The surface we are looking at belongs to the bacterial phosphatase NudJ. It is a stretch of beta strands, rich in valines and aromatic residues and bordered by loops and helices, and over it lies a helical minibinder of 67 residues. Every structure and every shift in binding here is computed, and none is measured.

Here is the target: MAKREYPDCPRVGVGAVVVKEGRILLVQRAAEPNRGLWAIPGGSLELGETLKEGAEREVLEETGIVVNARHPVYAFDFFEKDREGKIRFHFVIVDLLADYVRGDLKAADDALDVRWLSPADLETVDLSASTAGILRHIKFHG

And here is the starting binder: SSSDFKSMSEEEQAQFIRDQFQKAIDKYPKYKKLLQQLQKVFIKSMELFESEEAVEEFIAMIGDNLQ

Modelled complex:
Amino acid sequence: MAKREYPDCPRVGVGAVVVKEGRILLVQRAAEPNRGLWAIPGGSLELGETLKEGAEREVLEETGIVVNARHPVYAFDFFEKDREGKIRFHFVIVDLLADYVRGDLKAADDALDVRWLSPADLETVDLSASTAGILRHIKFHG
Amino acid sequence: SSSDFKSMSEEEQAQFIRDQFQKAIDKYPKYKKLLQQLQKVFIKSMELFESEEAVEEFIAMIGDNLQ
Repeated sequence: MAKREYPDCPRVGVGAVVVKEGRILLVQRAAEPNRGLWAIPGGSLELGETLKEGAEREVLEETGIVVNARHPVYAFDFFEKDREGKIRFHFVIVDLLADYVRGDLKAADDALDVRWLSPADLETVDLSASTAGILRHIKFHG
Repeated sequence: SSSDFKSMSEEEQAQFIRDQFQKAIDKYPKYKKLLQQLQKVFIKSMELFESEEAVEEFIAMIGDNLQ
């Protein structure tokens, strides 16, 4: 698998926008980039996966929630250099809408927290810049 | 009709996606390698799109959002 840090090419990532009863599913990141910030669930697309397969897998792994991924709604790139100017992270991420199917929240061992957050709840947490942009794009606000 | 993405053959759907990514590459040549990478991913995920318009609009948005 391509390395997550210091890759030799951009990595494709996939995320899922899951809204249930006016609340969005977010994960507090345990790892860089954006450690400690809240983001939609997601991660690297694995070799041989479709976008749908990757999104559904990442949501289940990180949150315990089973979803049915739908159409793409957002895409962006992200990269970060270390102090020596080398590319530490480089992702192109495609985000899908996804419908809740079943399950109760169970944070992965490597996630700091997982929650269903209302628009009001979002005022009390620090969102990753990309997640804030996605929420604005889909008009998820109070 | 011939504009209905779901009624196209798999080969026709893939070519339509390639054409849209080529438009994005022409507009943003700096991102050619990145857009070619995404093209491969989208060809494997063609089922997600309901219409030619949806494909066109989303792929154009990708190009516009790249930094």

The binder's second helix runs past the target's Pro10, Val12, Leu51, Val92 and Val94, while its third helix and tail follow the target from Pro72 to Asp77. Substitutions are always in the binder, and each mutant is built on the current lead and compared with it.

We begin with leucine 48 to phenylalanine and phenylalanine 49 to tyrosine. Both original residues touch the target's Pro72, and the leucine also meets its Leu51 and Leu96. This mutant comes out far behind in the prediction, with no reliable placement on the target. A ring may crowd the leucine's niche, or the added hydroxyl may be awkward to bury.

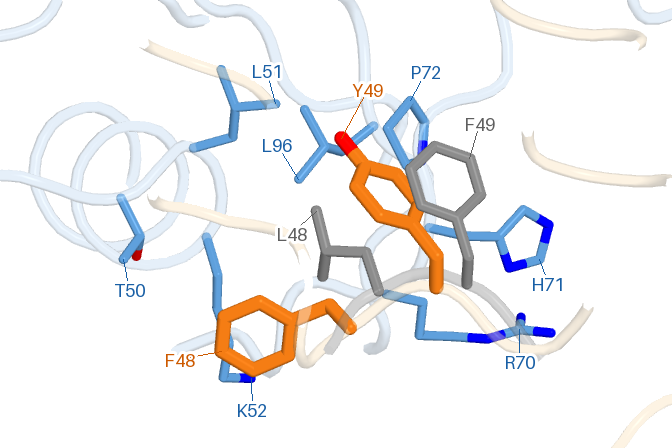
Leucine 48 to phenylalanine and phenylalanine 49 to tyrosine near the target's Leu51, Pro72 and Leu96, with old side chains gray, new ones orange and target residues blue. Only one of the repeated predictions is pictured each time, with dashes for its possible hydrogen bonds; a bond that most other predictions lack is treated as absent in the text.

Next is phenylalanine 58 to isoleucine, in the third helix, where the ring spans the target's Pro72, Val73, Tyr74, Ala75 and Val94. The result is a poorer predicted binder. Of those partners, isoleucine keeps only Pro72 and Tyr74. It is still hydrophobic, so what it probably lacks is the reach and breadth of the ring.

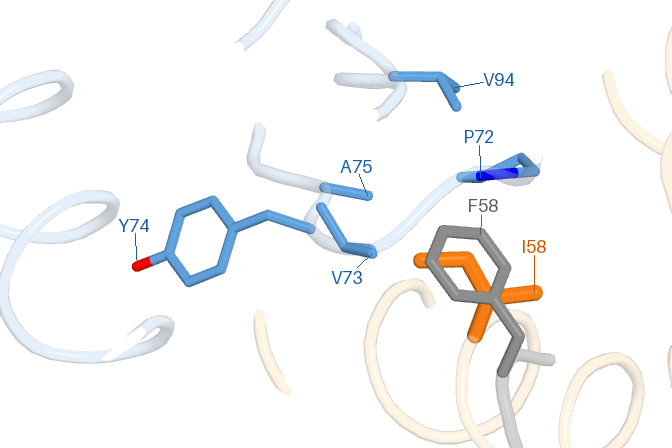
Phenylalanine 58 to isoleucine, with the target's Pro72 through Ala75 and Val94.

Now take phenylalanine 49 to leucine with methionine 61 to glutamate. The phenylalanine rests on the target's Pro72, the methionine on its Tyr74. Binding is expected to be much weaker, and the modelled complex is too uncertain to read. Putting a charge against an aromatic surface could be costly, as could shrinking the proline's partner.

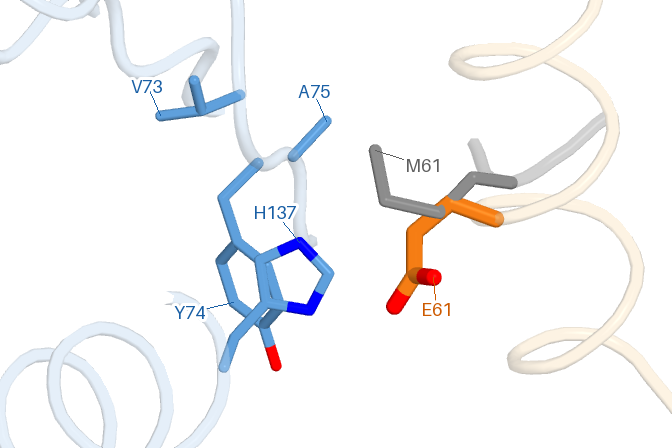
Methionine 61 to glutamate, overlaid on the current lead's pose, near the target's Tyr74 and His137.

What about glutamate 47 to alanine with leucine 66 to tryptophan? The glutamate only grazes the target's Lys52, and the leucine, in the tail, lies against its Asp77. The prediction puts this pair far behind and settles on no convincing arrangement. Tryptophan may be too bulky there, though losing a negative charge near a lysine could also matter.

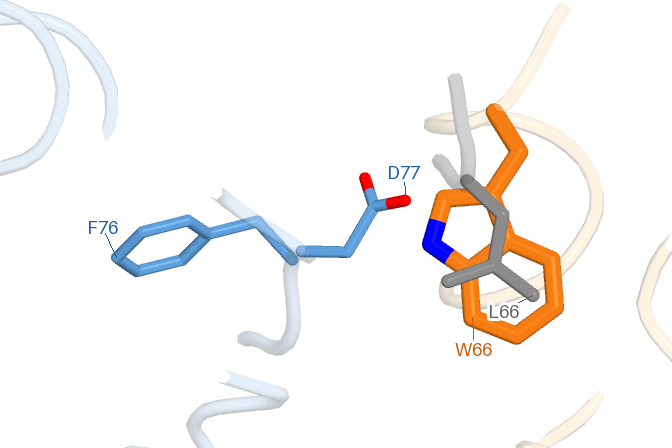
Leucine 66 to tryptophan, overlaid on the current lead's pose, beside the target's Phe76 and Asp77.

Isoleucine 62 to valine trims one carbon from a third-helix residue that just brushes the target's Ala75. The mutant comes out about level in the prediction. Valine brushes the same alanine, suggesting that the extra carbon does little. The starting design remains the current lead.

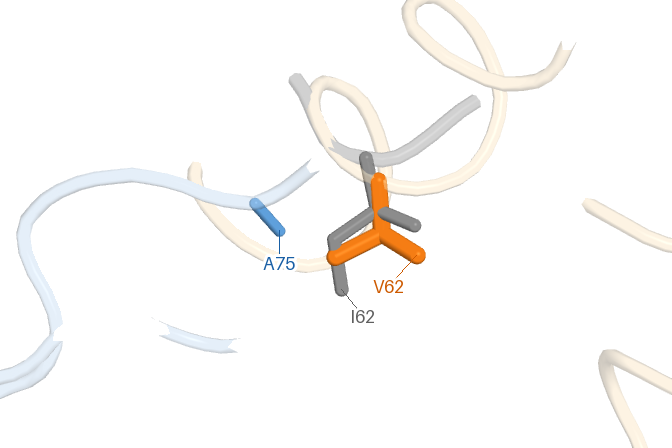
Isoleucine 62 to valine, next to the target's Ala75.

We turn to valine 41 to isoleucine and asparagine 65 to valine. Val41 sits among the target's Val12, Leu45 and Leu51, while the asparagine hydrogen-bonds to the backbone of its Ala75. Together they give a poorer predicted binder. Isoleucine keeps the same neighbours, but the new valine cannot make that bond and lies against the target's Phe76 and Asp77 instead. The binder's Gln37 also loses its bond to the target's Pro10 backbone. The missing hydrogen bonds are a plausible cause, although neither substitution is tested alone.

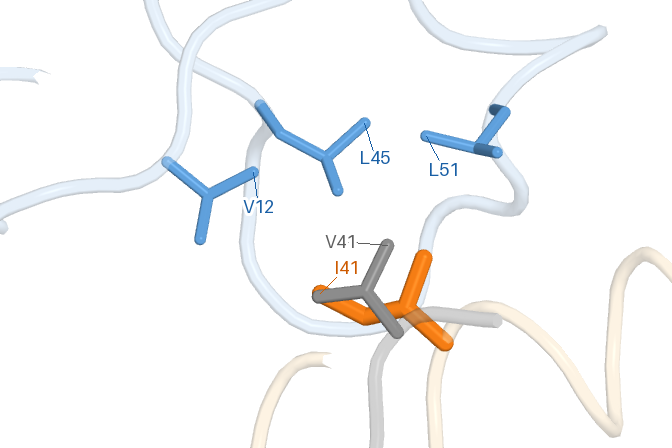
Valine 41 to isoleucine, among the target's Val12, Leu45 and Leu51.

Consider phenylalanine 58 to leucine with leucine 66 to alanine. The ring covers the target's Pro72 through Ala75 and Val94, and the tail leucine meets its Asp77. This one is expected to be a much weaker binder. The new leucine falls short of Val94, the alanine hardly reaches Asp77, and the binder's Phe42 and Leu48 both let go of the target's Leu51. New contacts appear elsewhere, so the smaller side chains may let the binder shift into a less snug fit.

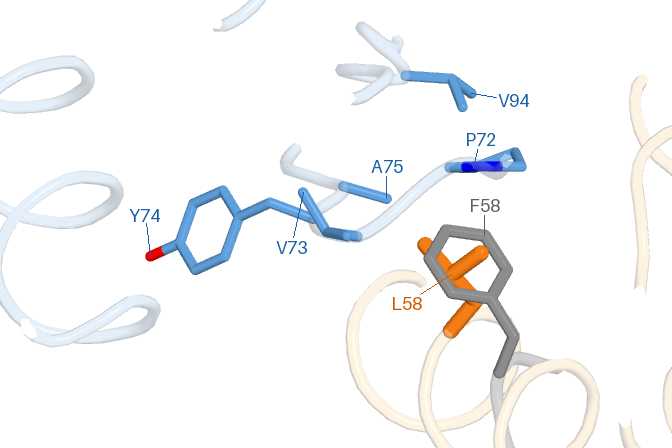
Phenylalanine 58 to leucine, with the target's Pro72 through Ala75 and Val94.

Then comes phenylalanine 42 to tryptophan with glutamine 67 to lysine. The phenylalanine contacts the target's Leu51 and Val94; the glutamine lies against its Asp77 and bonds to it through the binder's backbone. In the prediction, the mutant falls far behind. No trustworthy pose emerges, so we can only suspect that the larger ring is hard to fit or that lysine disturbs the tail.

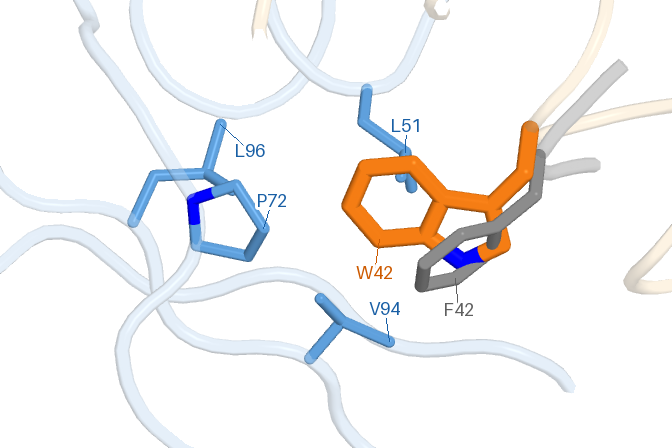
Phenylalanine 42 to tryptophan, near the target's Leu51, Pro72, Val94 and Leu96.

In the second helix we have leucine 34 to valine and serine 45 to asparagine. The leucine touches the target's Pro10 and Val92, and the serine hydrogen-bonds to the backbone of its Leu51. This mutant comes out ahead in the prediction. Valine keeps Val92 but gives up Pro10, and asparagine preserves the backbone bond. Farther off, the binder's Phe42 reaches the target's Pro72, and the binder's Asn65 gains a hydrogen bond to the target's Tyr74. A small reseating of the whole binder may explain the gain. Both substitutions go forward in the current lead.

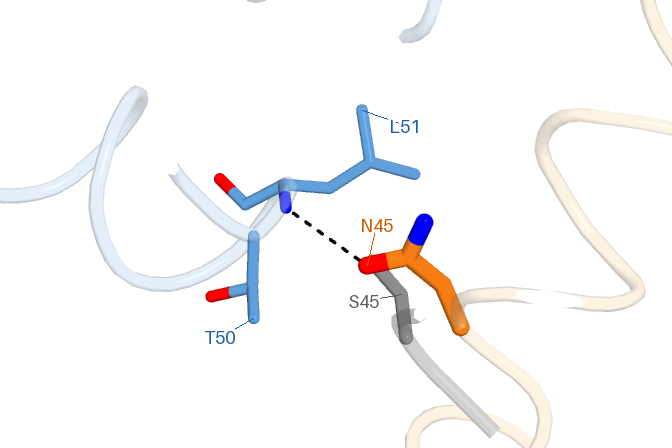
Serine 45 to asparagine, beside the target's Thr50 and Leu51.

On that background come leucine 38 to phenylalanine and asparagine 45 to aspartate. The leucine leans on the target's Val92, and the asparagine holds its Leu51 backbone. We get a poorer predicted binder. Yet the ring adds the target's Ala75, Phe76 and Val94, and aspartate keeps the backbone bond, so the contacts do not readily explain it. The binder's Val34 does lose the target's Val92, perhaps through crowding, and partly burying a charge may carry a cost.

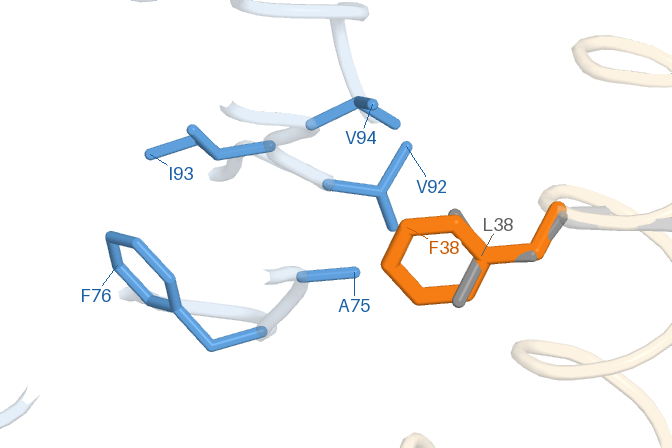
Leucine 38 to phenylalanine, with the target's Ala75, Phe76, Val92 and Val94.

Asparagine 65 to tyrosine changes a residue that now touches the target's Tyr74 and Phe76 and hydrogen-bonds to both Tyr74 and the Ala75 backbone. Predicted binding is much weaker, and the binder finds no dependable position. Most likely a long aromatic side chain cannot reproduce the bonds a compact amide makes so close to the strand.

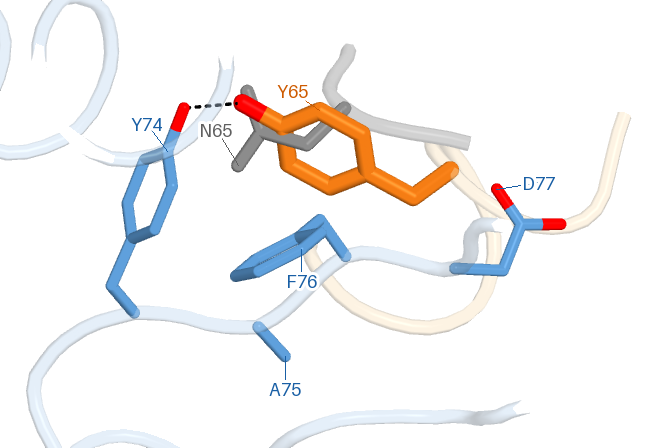
Asparagine 65 to tyrosine, alongside the target's Tyr74 through Asp77.

Now pair phenylalanine 42 to valine with leucine 48 to phenylalanine. Both original residues touch the target's Leu51 and Pro72, the first also reaching its Val94 and the second its Leu96. The mutant lands far behind in the prediction, without a credible complex. Removing bulk at one spot and adding it at another apparently does not balance out, even when everything stays hydrophobic.

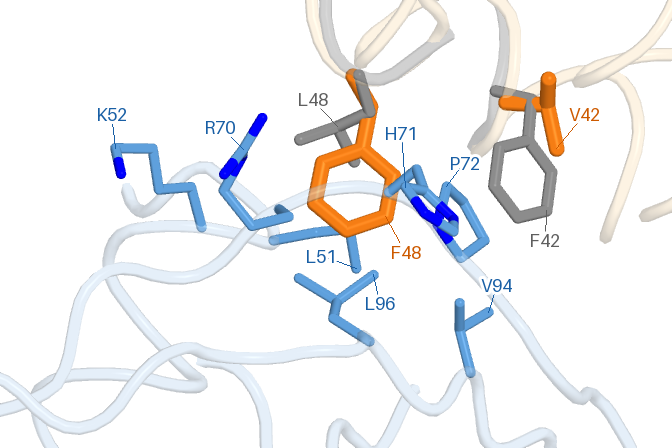
Phenylalanine 42 to valine and leucine 48 to phenylalanine, overlaid on the current lead's pose, near the target's Leu51, Pro72, Val94 and Leu96.

Leucine 48 to phenylalanine also appears with phenylalanine 58 to arginine. The leucine nestles among the target's Leu51, Pro72 and Leu96, and the ring covers its Pro72 through Tyr74. This is a far poorer predicted binder, with no clear docking. Every mutant carrying Phe48 has fared this way, which hints at a tight niche, but each has a second substitution, and a charged arginine on a nonpolar patch could be enough here.

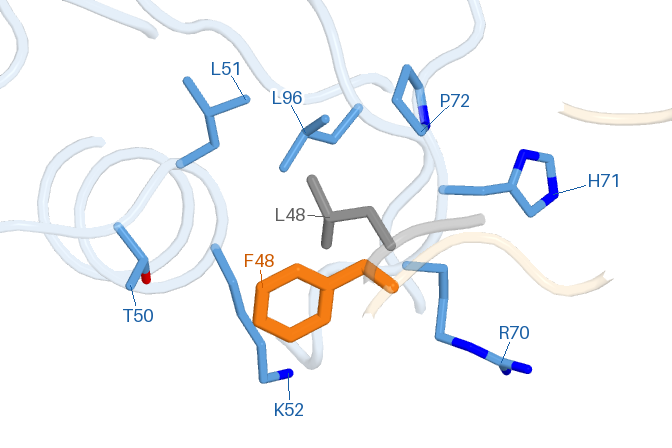
Leucine 48 to phenylalanine, overlaid on the current lead's pose, among the target's Leu51, Pro72 and Leu96.

Next we have leucine 38 to tyrosine and valine 41 to glutamine. The leucine contacts the target's Val92, and the valine its Val12 and Leu51. Much weaker binding is expected, and the binder's placement is unresolved. Both substitutions bring larger, more polar groups to a greasy surface, where they would probably shed water without finding hydrogen-bond partners.

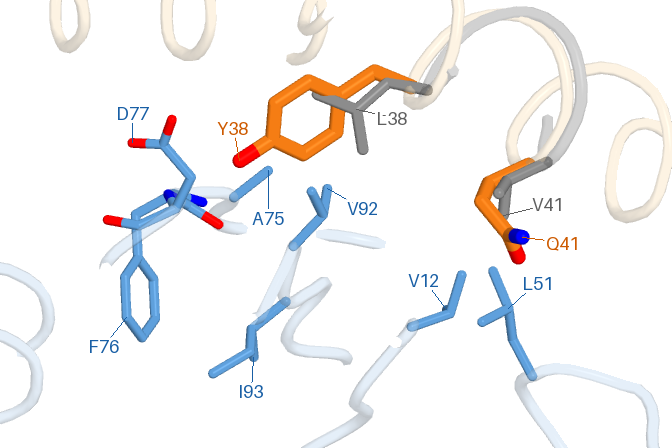
Leucine 38 to tyrosine and valine 41 to glutamine, overlaid on the current lead's pose, near the target's Val12, Leu51 and Val92.

Phenylalanine 58 to glutamate, on its own, replaces the ring lying across the target's Pro72, Val73 and Tyr74. The prediction leaves it far behind, with no pose we can trust. The likely penalty is twofold: the broad packing surface goes, and a charge arrives in its place.

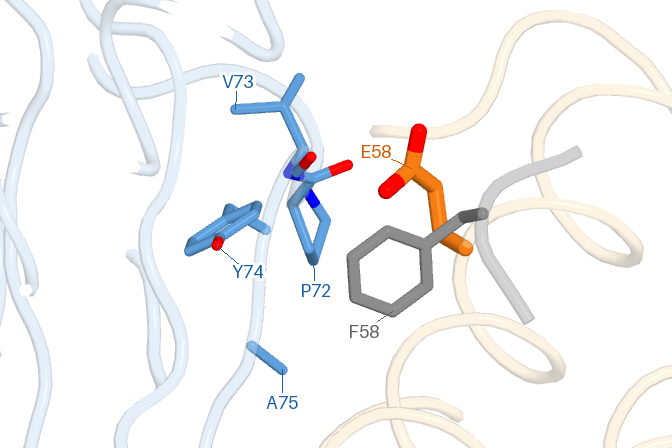
Phenylalanine 58 to glutamate, with the target's Pro72 through Ala75.

Over in the first helix, phenylalanine 21 to valine alters a residue with no lasting contact with the target. The mutant is a better predicted binder. Valine makes no steady contact either; meanwhile the binder's Gln67 picks up the target's Phe79, and the binder's Phe42 loses the target's Leu51 and Pro72. These contacts do not account for the gain, which might come from how the binder's helices sit together. Val21 joins the current lead.

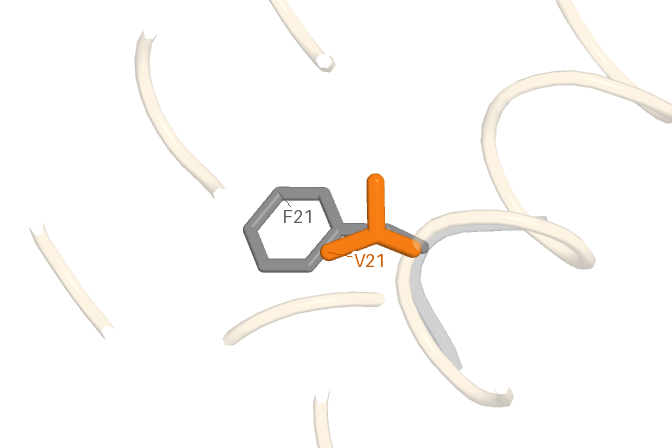
Phenylalanine 21 to valine, with no target residue near enough to draw.

Take serine 7 to alanine with methionine 61 to serine. Ser7, in a loop, has no regular partner on the target, while the methionine lies against the target's Tyr74 and His137. This mutant is expected to be a stronger binder. Alanine also has no steady partner, and the new serine merely skims His137, but the binder's Val34 and Leu38 gain the target's Asp77 and Ala75, respectively. Perhaps a shorter side chain at 61 lets the binder settle differently, though the two substitutions cannot be separated. Both are kept in the current lead.

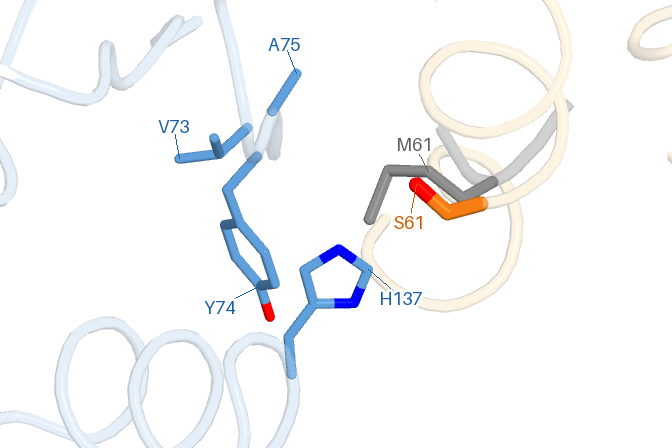
Methionine 61 to serine, near the target's Tyr74 and His137.

Now look at valine 34 to alanine with asparagine 45 to aspartate. The valine touches the target's Asp77 and Val92, and the asparagine bonds to its Leu51 backbone. The pair comes out far behind in the prediction and yields no well-defined complex. Alanine may be too short to reach Val92, and aspartate is under suspicion again, though it is never tried alone.

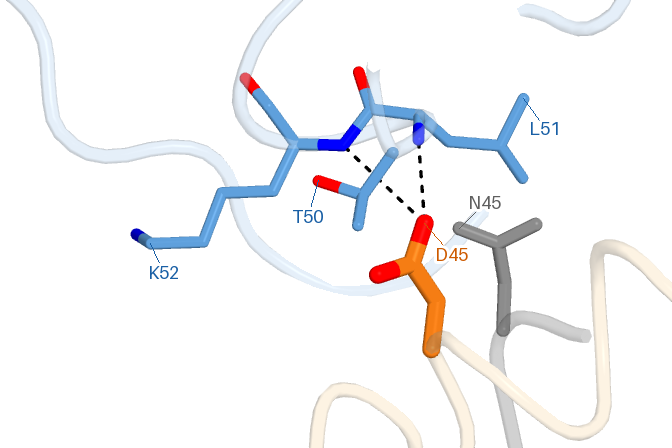
Asparagine 45 to aspartate, beside the target's Thr50, Leu51 and Lys52.

The best design, then, carries serine 7 to alanine, phenylalanine 21 to valine, leucine 34 to valine, serine 45 to asparagine and methionine 61 to serine. It is a far better predicted binder than the start, and its confidently modelled interface includes a salt bridge from its Glu50 to the target's Arg70.

Here is its sequence: SSSDFKAMSEEEQAQFIRDQVQKAIDKYPKYKKVLQQLQKVFIKNMELFESEEAVEEFIASIGDNLQ

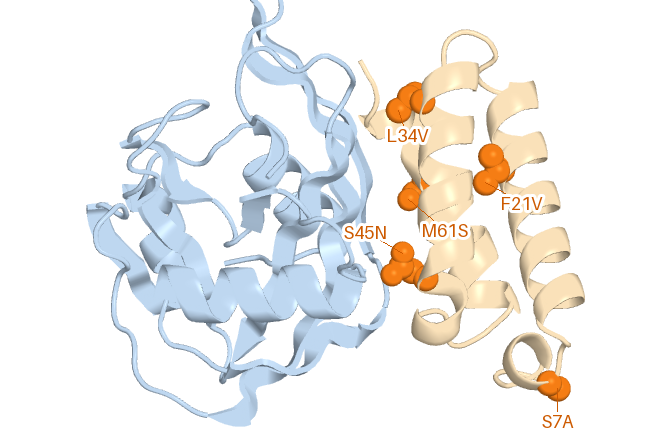
The whole final complex, with the target pale blue, the binder pale orange and the side chains that differ from the start as orange spheres.

So what does this target want? The predictions favor closely fitted hydrophobic side chains along the binder's second helix: Val34 and Leu38 against the target's Val92, Val41 against its Val12 and Leu51, Phe42 on its Val94, and Leu48 among its Leu51, Pro72 and Leu96. Much of that evidence comes from paired substitutions. The clearest case is the binder's Phe58, whose ring over the target's Pro72 through Ala75 is preferred to every replacement tried.

Around this core, they favor neutral amides that bond to the target's backbone, with the binder's Asn45 reaching Leu51 and its Asn65 reaching Ala75, and a tail that follows the target from Phe76 to Phe79. Smaller side chains suit binder position 21 and possibly 61. What the predictions advise avoiding is charged or polar groups on the hydrophobic face, larger rings at binder positions 38, 42 and 48, and any trade of those backbone hydrogen bonds for bulk.